An arginine on a helix of the target, a DUF411 domain-containing protein from Pseudomonadota, sits where two helices and a loop of a 79-residue minibinder converge. Nearby, the target's loops present cysteines, methionines, glycines and a second arginine. Every structure and binding verdict here is computed, and none is measured.

The target sequence: MKTKKLALYTGIAAIVIGAGATTLALQADESAQPSATLTESEEAGQTITIYKSPNCGCCQSWAEHLATNGFDTRIVETDNLNEIKQQHGVPRDMASCHTALVDDLVIEGHVPANDILAYLEDPQFNTAGLSVPGMPHGTPGMETGRKDDYQVIAFNANGQQQVFREHKDY

The starting binder: MSRREWLEELEREQEEYYELMVKGGYPPEDLYEYFMSQLFKHFGEEMSWEEIEELEYRLSKAKDIEDVVELFEEFLRRR

Predicted starting complex, target first:
């Protein structure tokens, strides 16, 4: 398959269009893409896209927590995180160091993987997202040696918020 | 918690927060994200996204926790 489109190709003028079209759509070897990353996420229950600033270490640690708990993680580094929060309706009092998406569900901040999975198994409250405000110590990715009590908050598009899960004495 | 009480608590615990984050191996940028997350949680409804962006820009230039506290005091005092 390799190169066969070549002559079919061969990089040429009239066939240029092909470049985008013909062949390659395909010139696949087998894998299409960054397949390059796919090897890691073999298990895949849930894909989660994680937007973070380039140098956020705790965001990266949280992503690793998700990957260890069965998520297929995709990291998108950006300097425009506040615009992403605005586009996805993250309330300002719920905002944190990263914003992630599972399909249309917003995951804001250091939400434990098990709480995300629990929500996905029994969705309620017309929830637009889950948040852990304030980057509490002891949350996944913030294991500093101190453990704060914290809550996972569900928020909806109507601006309503309620406690989804409470973490104390953990 | 009132704004003044929150700032006083921040000052009192500033060394503990700094040591836990830095000695825990978190890069300095995580410390600024932490302080921004605390500000969002306690005062986010009182700020516009434009004010938040201004504050984040100024925090990126802070050299130590005292700069952070002074910046927050200045910012909150204006409201």
């Amino acid at each position: 398959m390799k190169t066969k489109k070549l002559a079919l190709y061969t990089g040429i003028a009239a066939i240029v269009i092909g470049a985008g079209a013909t062949t390659l759509a395909l010139q696949a070897d087998e894998s299409a893409q960054p397949s390059a990353t796919l090897t890691e996420s073999e298990e895949a229950g849930q894909t989660i896209t994680i937007y973070k600033s380039p140098n956020c270490g705790c965001c990266q640690s949280w992503a690793e927590h998700l990957a260890t708990n069965g998520f297929d993680t995709r990291i998108v580094e950006t300097d425009n995180l506040n615009e992403i929060k605005q586009q996805h309706g993250v309330p300002r009092d719920m905002a944190s160091c990263h914003t992630a998406l599972v399909d249309d569900l917003v995951i804001e901040g250091h939400v434990p993987a098990n709480d995300i999975l629990a929500y996905l198994e029994d969705p309620q409250f017309n929830t637009a997202g889950l948040s852990v405000p304030g980057m509490p110590h002891g949350t996944p990715g913030m294991e500093t040696g101190r453990k704060d009590d914290y809550q996972v908050i569900a928020f909806n598009a109507n601006g309503q918020q309620q406690v989804f899960r409470e973490h104390k004495d953990y | 918690m009132s704004r003044r009480e929150w700032l006083e608590e921040l000052e009192r615990e500033q060394e503990e927060y700094y040591e836990l984050m830095v000695k825990g191996g978190y890069p300095p940028e995580d410390l600024y994200e932490y302080f921004m997350s605390q500000l969002f949680k306690h005062f986010g409804e009182e700020m516009s996204w434009e004010e938040i962006e201004e504050l984040e820009y100024r925090l990126s230039k802070a050299k130590d926790i005292e700069d952070v506290v002074e910046l927050f005091e200045e910012f909150l005092r204006r409201r």

Those target arginines are R92 and R146, respectively. Each step mutates the working design, meaning the best binder so far, and is judged against it.

Step 1 is E29L+K41R+G44A. On binder helix 2, E29 rests against target N55, and K41 against target P133 and G134. In the following loop, G44 makes a backbone hydrogen bond to target R92. Does this set favour binding or disfavour it?

Prediction: It strongly disfavours it. The binder can no longer be placed reliably, leaving no contacts to interpret. The loop may need glycine's flexibility, but any of the mutations could be responsible.

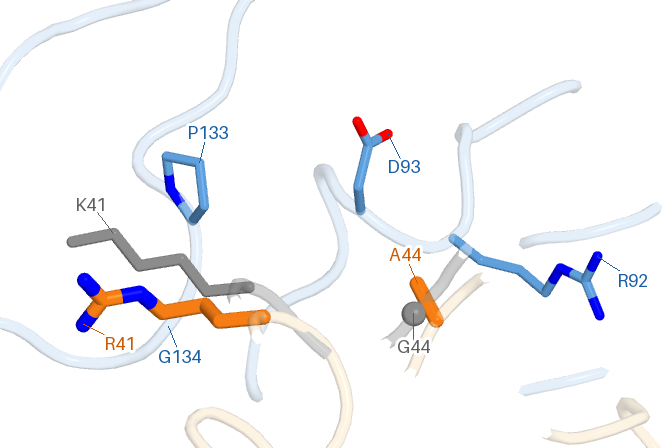
K41R+G44A near target R92, D93, P133 and G134, with old side chains gray, new ones orange and target residues blue. Throughout, dashed lines are the polar contacts of just the one model drawn; the discussion ignores those that don't recur across predictions.

Step 2 is S37L+K41T+W49N. Binder S37 lies against target G134 and M135, K41 against target P133 and G134, and W49, on helix 3, across target N82, K85, Q86 and R92. If I introduce these mutations, does binding go down?

Prediction: Yes, it drops sharply. L37 additionally reaches target A95, S96 and C97, T41 only grazes the surface, and N49 hydrogen-bonds to target Q86 and R92. Leucine may crowd its spot, while asparagine probably cannot replace tryptophan's broad face.

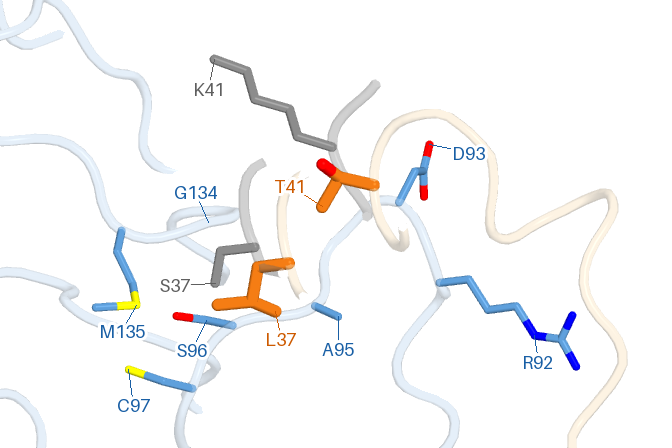
S37L+K41T beside target R92, A95, S96, C97, G134 and M135.

Step 3 is Y17K+E53D. Binder Y17, on helix 1, just brushes target H137, and E53, on helix 3, hardly reaches target N82. How does this variant stack up against the working design?

Prediction: Ahead of it, so both mutations carry forward. In a shifted pose, K17 lies against target H137 and R146 and forms a salt bridge with target D148, while D53 hydrogen-bonds to target N82. These polar pairings plausibly outweigh the cost of putting lysine near arginine.

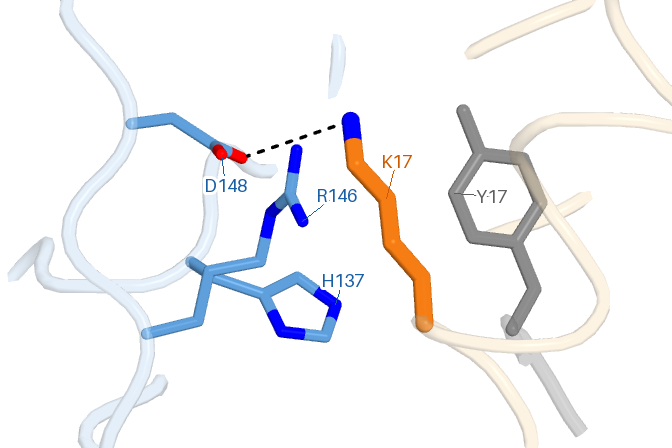
Y17K with target H137, R146 and D148, the old binder overlaid on the new pose.

Step 4 is D30E+L59A+F72I. Binder D30, on helix 2, hydrogen-bonds to the backbone of target G57 and C58. L59 and F72, on binder helices 3 and 4, make no lasting target contact. Do these mutations hurt binding?

Prediction: Yes, badly. E30 keeps the backbone bonds, but the pose moves and binder K17 loses target R146 and D148. The longer acid may displace the binder, or the smaller hydrophobic residues may loosen its fold.

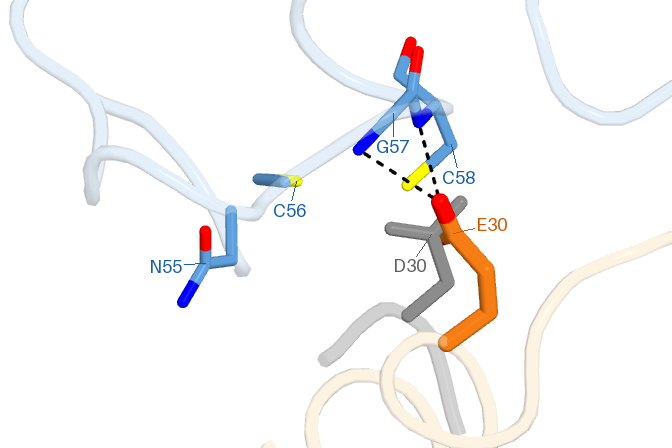
D30E beside target N55, C56, G57 and C58.

Step 5 is E29Q+F40M+E45K. Binder E29 hydrogen-bonds to target S53 and touches N55 and C56 there. F40, on helix 2, leans on target R92 and A95, and loop residue E45 sits against target D93. Where does this variant stand relative to the working design?

Prediction: Ahead, and all three mutations stay. The pose shifts, and K45 forms a salt bridge with target D93. Q29 gives up the hydrogen bond but keeps its other contacts, and M40 takes over phenylalanine's. Turning repulsion into attraction is the likeliest benefit, though it is not tested alone.

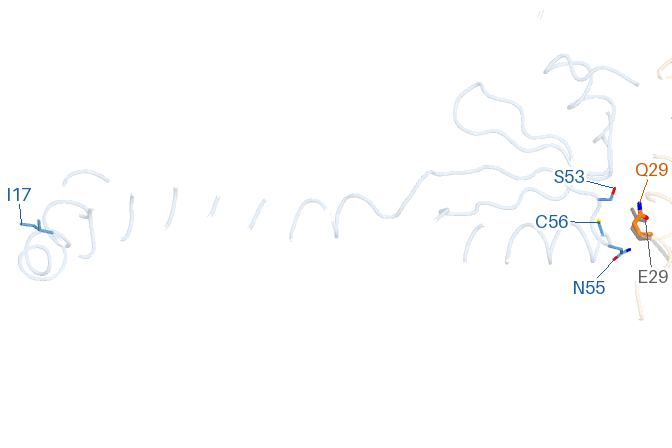
E29Q with target S53, N55 and C56.

Step 6 is L20D+S37A+M47L. Binder L20, on helix 1, rests on target R146, S37 hydrogen-bonds to target G134's backbone, and loop residue M47 bonds through its own backbone to target R92. Claim: this variant is the better binder. Agree or disagree?

Prediction: Disagree; it binds worse. D20 pairs with target R146, but the pose shifts and binder E13 loses its bridge to that arginine. A37 stays packed without the hydrogen bond, and L47 keeps the backbone bond. The contacts single out no cause.

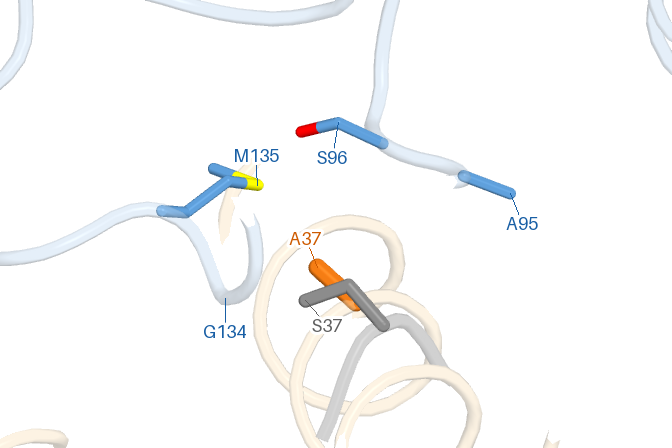
S37A near target A95, S96, G134 and M135, the old binder overlaid on the new pose.

Step 7 is E13M+E16R+E33Q. On binder helix 1, E13 and E16 both form salt bridges with target R146. On helix 2, E33 lies against target C97 and M135. Does replacing these acids favour binding or disfavour it?

Prediction: It heavily disfavours it. M13 loses contact, R16 puts positive charge against target R146, and binder K17 loses its salt bridge. Q33 gains a hydrogen bond to target S53, apparently too little to offset the disrupted charge pairing.

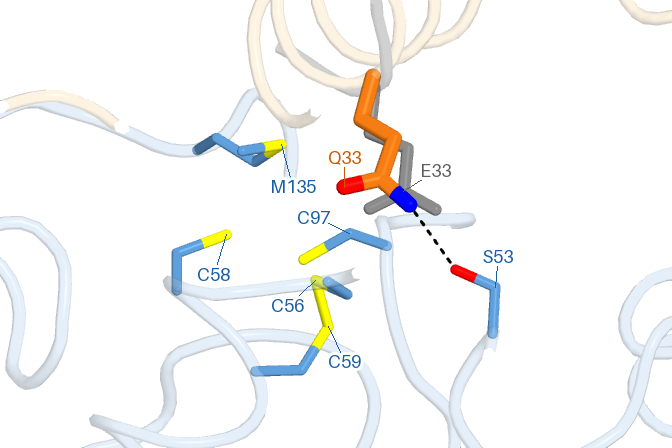
E33Q among target S53, C56, C58, C59, C97 and M135.

Step 8 is E13Q+K41M+E56F. Binder E13 pairs with target R146, K41 touches target P133 and G134, and E56, on helix 3, hydrogen-bonds to target N82. If I remove these charges, does binding go down?

Prediction: Yes, it drops. The pose moves, and although M41 preserves lysine's contacts, neither Q13 nor F56 holds on to the target. The lost polar links are the probable cost.

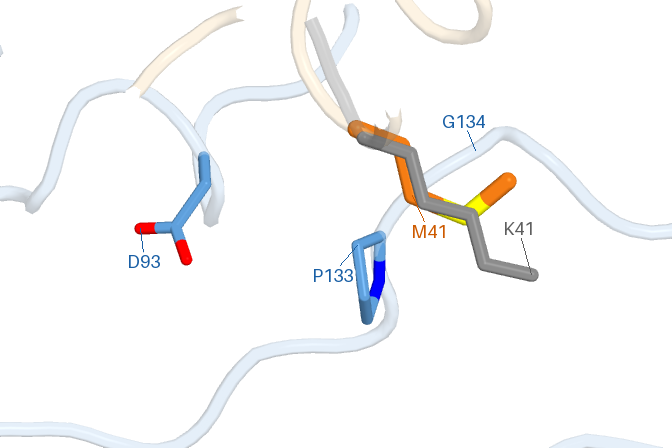
K41M near target D93, P133 and G134, the old binder overlaid on the new pose.

Step 9 is E13V+L20E+E33W. Binder E13 and L20 both meet target R146, and E33 meets target C97 and M135. How does this variant compare with the working design?

Prediction: Far behind it. W33 keeps the same neighbours, but in the altered pose V13 and E20 have no stable partner, and binder K17 no longer rests on target R146. Releasing that arginine probably hurts, and tryptophan's bulk may contribute.

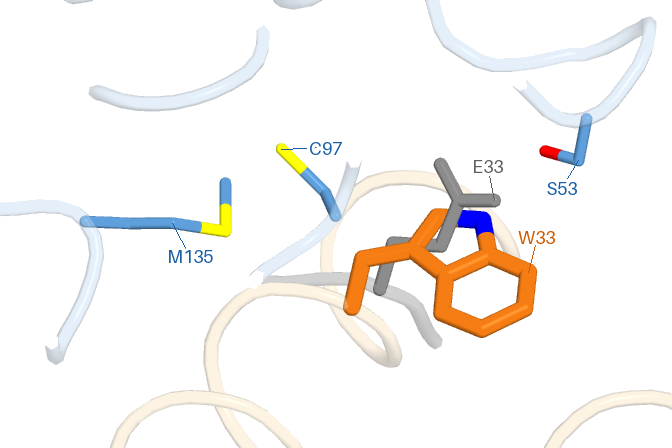
E33W with target S53, C97 and M135, the old binder overlaid on the new pose.

Step 10 is L20D+Y26F. Binder L20 touches target R146. Y26, in the loop after helix 1, nestles against target C58, M142 and T144 and hydrogen-bonds to target E143's backbone. Does this pair hurt binding?

Prediction: No, binding is essentially unchanged, and the working design stays. F26 keeps the packing without the hydrogen bond, suggesting that the ring matters more than the hydroxyl. D20 bridges to target R146 as binder E13 lets go, perhaps an even trade.

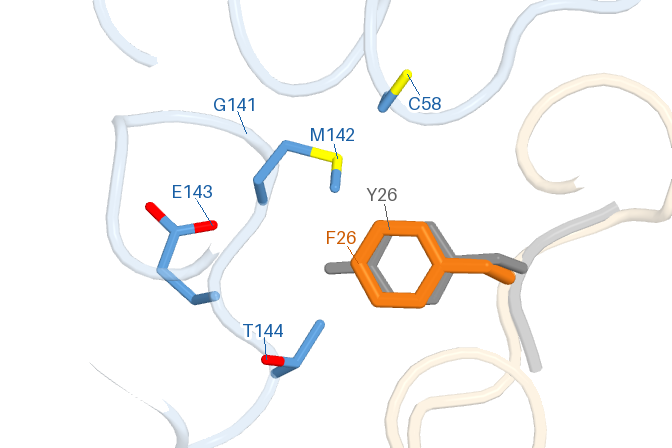
Y26F beside target C58, M142, E143 and T144.

Step 11 is L20P+Y26N+Y34E. Binder L20 and Y26 line the target loop running from M142 to R146, while Y34, on helix 2, covers target M135 and H137. Where does this variant stand on binding?

Prediction: Far behind the working design. The pose shifts, and P20 and N26 both disengage, though E34 hydrogen-bonds to target H137. Proline probably distorts helix 1, and asparagine offers little of a ring's packing surface.

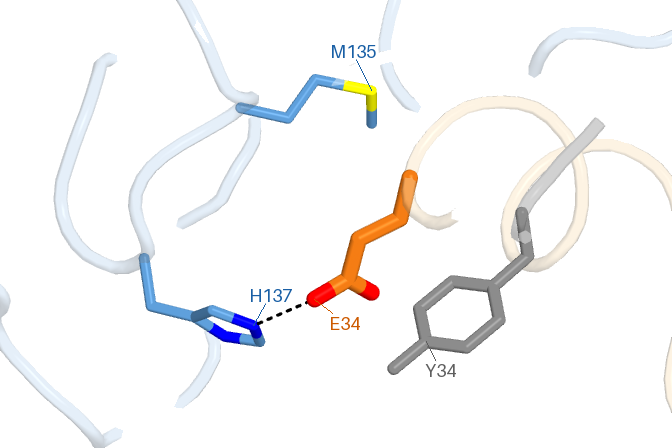
Y34E with target M135 and H137, the old binder overlaid on the new pose.

Step 12 is Y26N+E33V+W49H. Binder Y26 contacts target C58, M142 and T144, E33 contacts target C97 and M135, and W49 spans target N82, K85, Q86 and R92. Claim: this variant beats the working design. Agree or disagree?

Prediction: Disagree; it binds much worse. N26 loses contact and H49 retains only target Q86, while V33 adds target C56. Shrinking two aromatic residues likely strips packing from both ends of the interface.

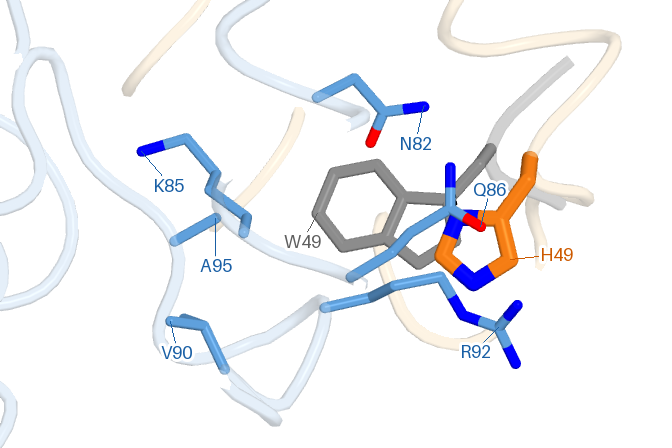
W49H near target N82, K85, Q86 and R92.

Step 13 is D30P+E33M+E56S. Binder D30 bonds to the backbone of target G57 and C58, E33 sits on target C97 and M135, and E56 bonds to target N82. Does this combination favour binding or disfavour it?

Prediction: It strongly disfavours it. P30 touches target N55 instead, M33 moves to target C56, and S56 scarcely reaches its partner. Proline has no carboxylate to accept hydrogen bonds from backbone amides, which may explain much of the loss.

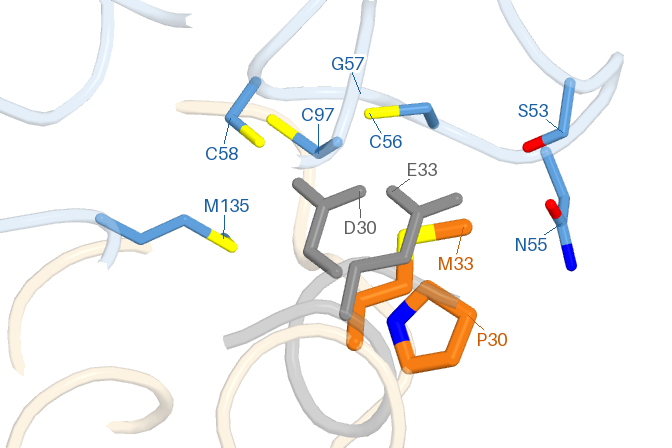
D30P+E33M with target N55, C56, G57, C58, C97 and M135.

Step 14 is Q29S+S37K+D53L. Binder Q29 rests on target N55 and C56, S37 fits against target G134 and M135, and D53 hydrogen-bonds to target N82. If I make these swaps, does binding go down?

Prediction: Yes, steeply. No dependable bound arrangement emerges, so contacts cannot explain it. One guess is that lysine is too long for serine's place against the target backbone.

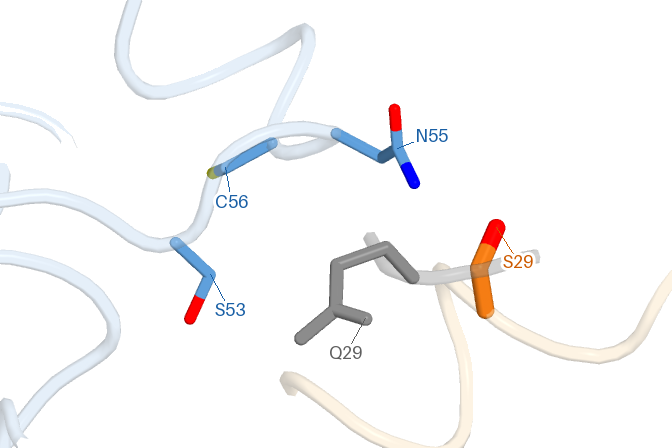
Q29S near target S53, N55 and C56, the variant overlaid on the earlier design's pose.

Step 15 is L20D+Y26F+M47L. Binder L20 touches target R146, Y26 lies on target C58, M142 and T144, and M47 makes its backbone bond to target R92. How does this variant stack up against the working design?

Prediction: Behind it. D20 and F26 behave as in step 10 and L47 keeps the backbone bond, yet the pose shifts. Only M47L separates this variant from that neutral one, implicating it here and perhaps in step 6. Branched leucine may suit the loop poorly, though its target contact shows no defect.

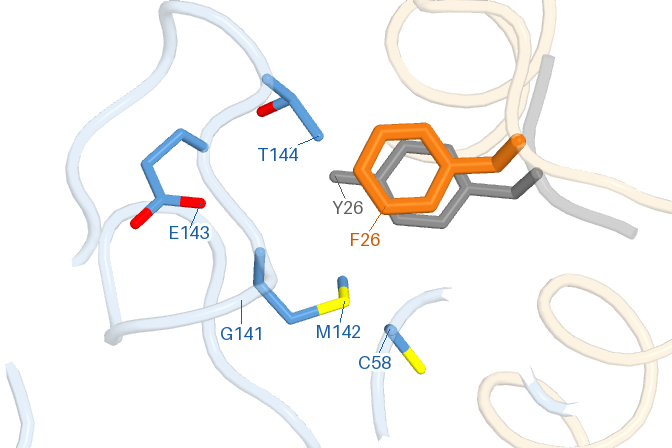
Y26F near target C58, M142, E143 and T144, the old binder overlaid on the new pose.

Step 16 is E13W+K17Y+I52Y. Binder E13 and K17 pair with target R146 and D148, respectively, and I52, on helix 3, leans on target R92. Do these aromatic replacements hurt binding?

Prediction: Yes, severely. In a changed pose, Y52 adds contact with target N82 and a hydrogen bond to target S96's backbone, but W13 and Y17 find no lasting partners. Losing their salt bridges probably outweighs that gain.

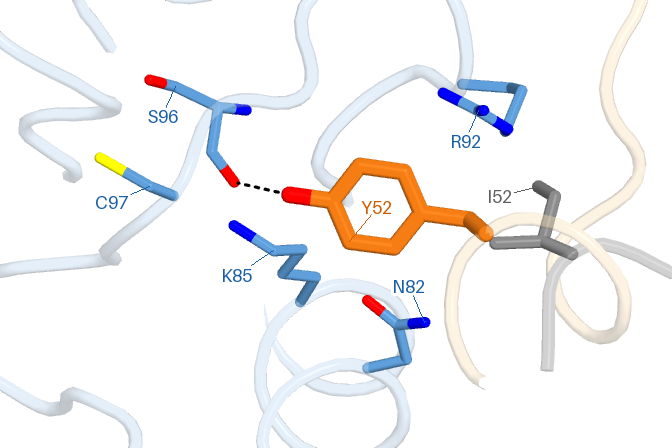
I52Y among target N82, K85, R92, S96 and C97.

Step 17 is L20G+M47I+S48A. Binder L20 rests on target R146, while M47 bonds to target R92 and its loop neighbour S48 skims it. Where does this variant stand relative to the working design?

Prediction: Far behind. I47 and A48 preserve the loop's contacts, but G20 has none, and binder M21 and Y26 come away from target M142. Glycine may destabilize helix 1, and another branched residue at 47 may add to the cost.

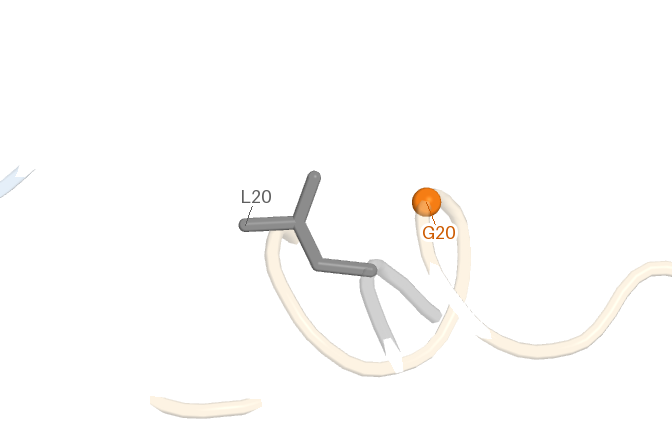
L20G, the old binder overlaid on the new pose, with no target residue near enough to draw.

Step 18 is S37A+V69F+L76A. Binder S37 lies on target G134 and M135, hydrogen-bonding to the glycine's backbone. V69 and L76, on binder helix 4, have no regular target contact. Claim: this variant is the better binder. Agree or disagree?

Prediction: Agree, it binds better, and all three mutations are kept. A37 retains the packing without the hydrogen bond, F69 and A76 stay off the interface, and some contacts lapse, including binder Y26 with target C58. The contacts do not explain the gain. Alanine's preference for helices or repacking within the binder might.

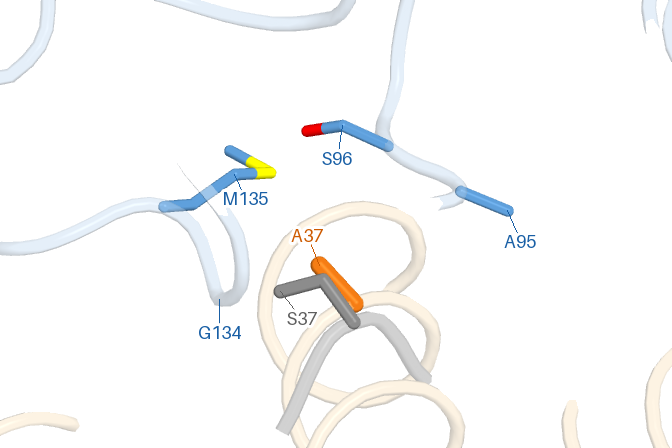
S37A beside target A95, S96, G134 and M135.

The best design overall carries Y17K+E29Q+S37A+F40M+E45K+E53D+V69F+L76A. It has a confidently modelled interface and is predicted to bind far better than the start.

Its sequence: MSRREWLEELEREQEEKYELMVKGGYPPQDLYEYFMAQLMKHFGKEMSWEEIDELEYRLSKAKDIEDVFELFEEFARRR

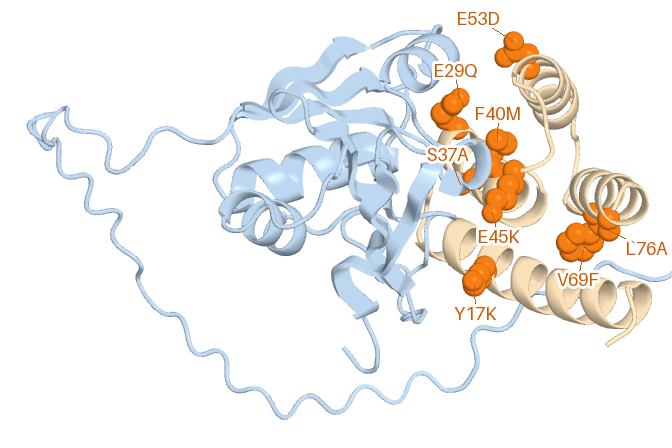
The final complex, with the target pale blue, the binder pale orange and side chains that differ from the start as orange spheres.

So what does this target want? With the caution that mutations come in groups, the predictions favour matched charges: acids at binder 13 and 16 for target R146, lysine at 17 for target D148, and lysine at 45 for target D93. They also favour aspartate at binder 30 for the backbone of target G57 and C58, glutamate at 33 beside target S53, C97 and M135, and hydrogen-bonding acids at 53 and 56 for target N82.

For packing, they favour an aromatic ring at binder 26 against target M142 and T144, tryptophan at 49 across the target's helical patch, and a small residue at 37 over target G134 and M135. The binder loop beside target R92 fares best with methionine at 47.

The predictions argue against long or bulky side chains at binder 37, smaller polar replacements at 26 and 49, branched residues at 47, and proline or glycine in the contacting helices. They also warn against buying a new contact at the expense of the salt bridges around target R146 and D148.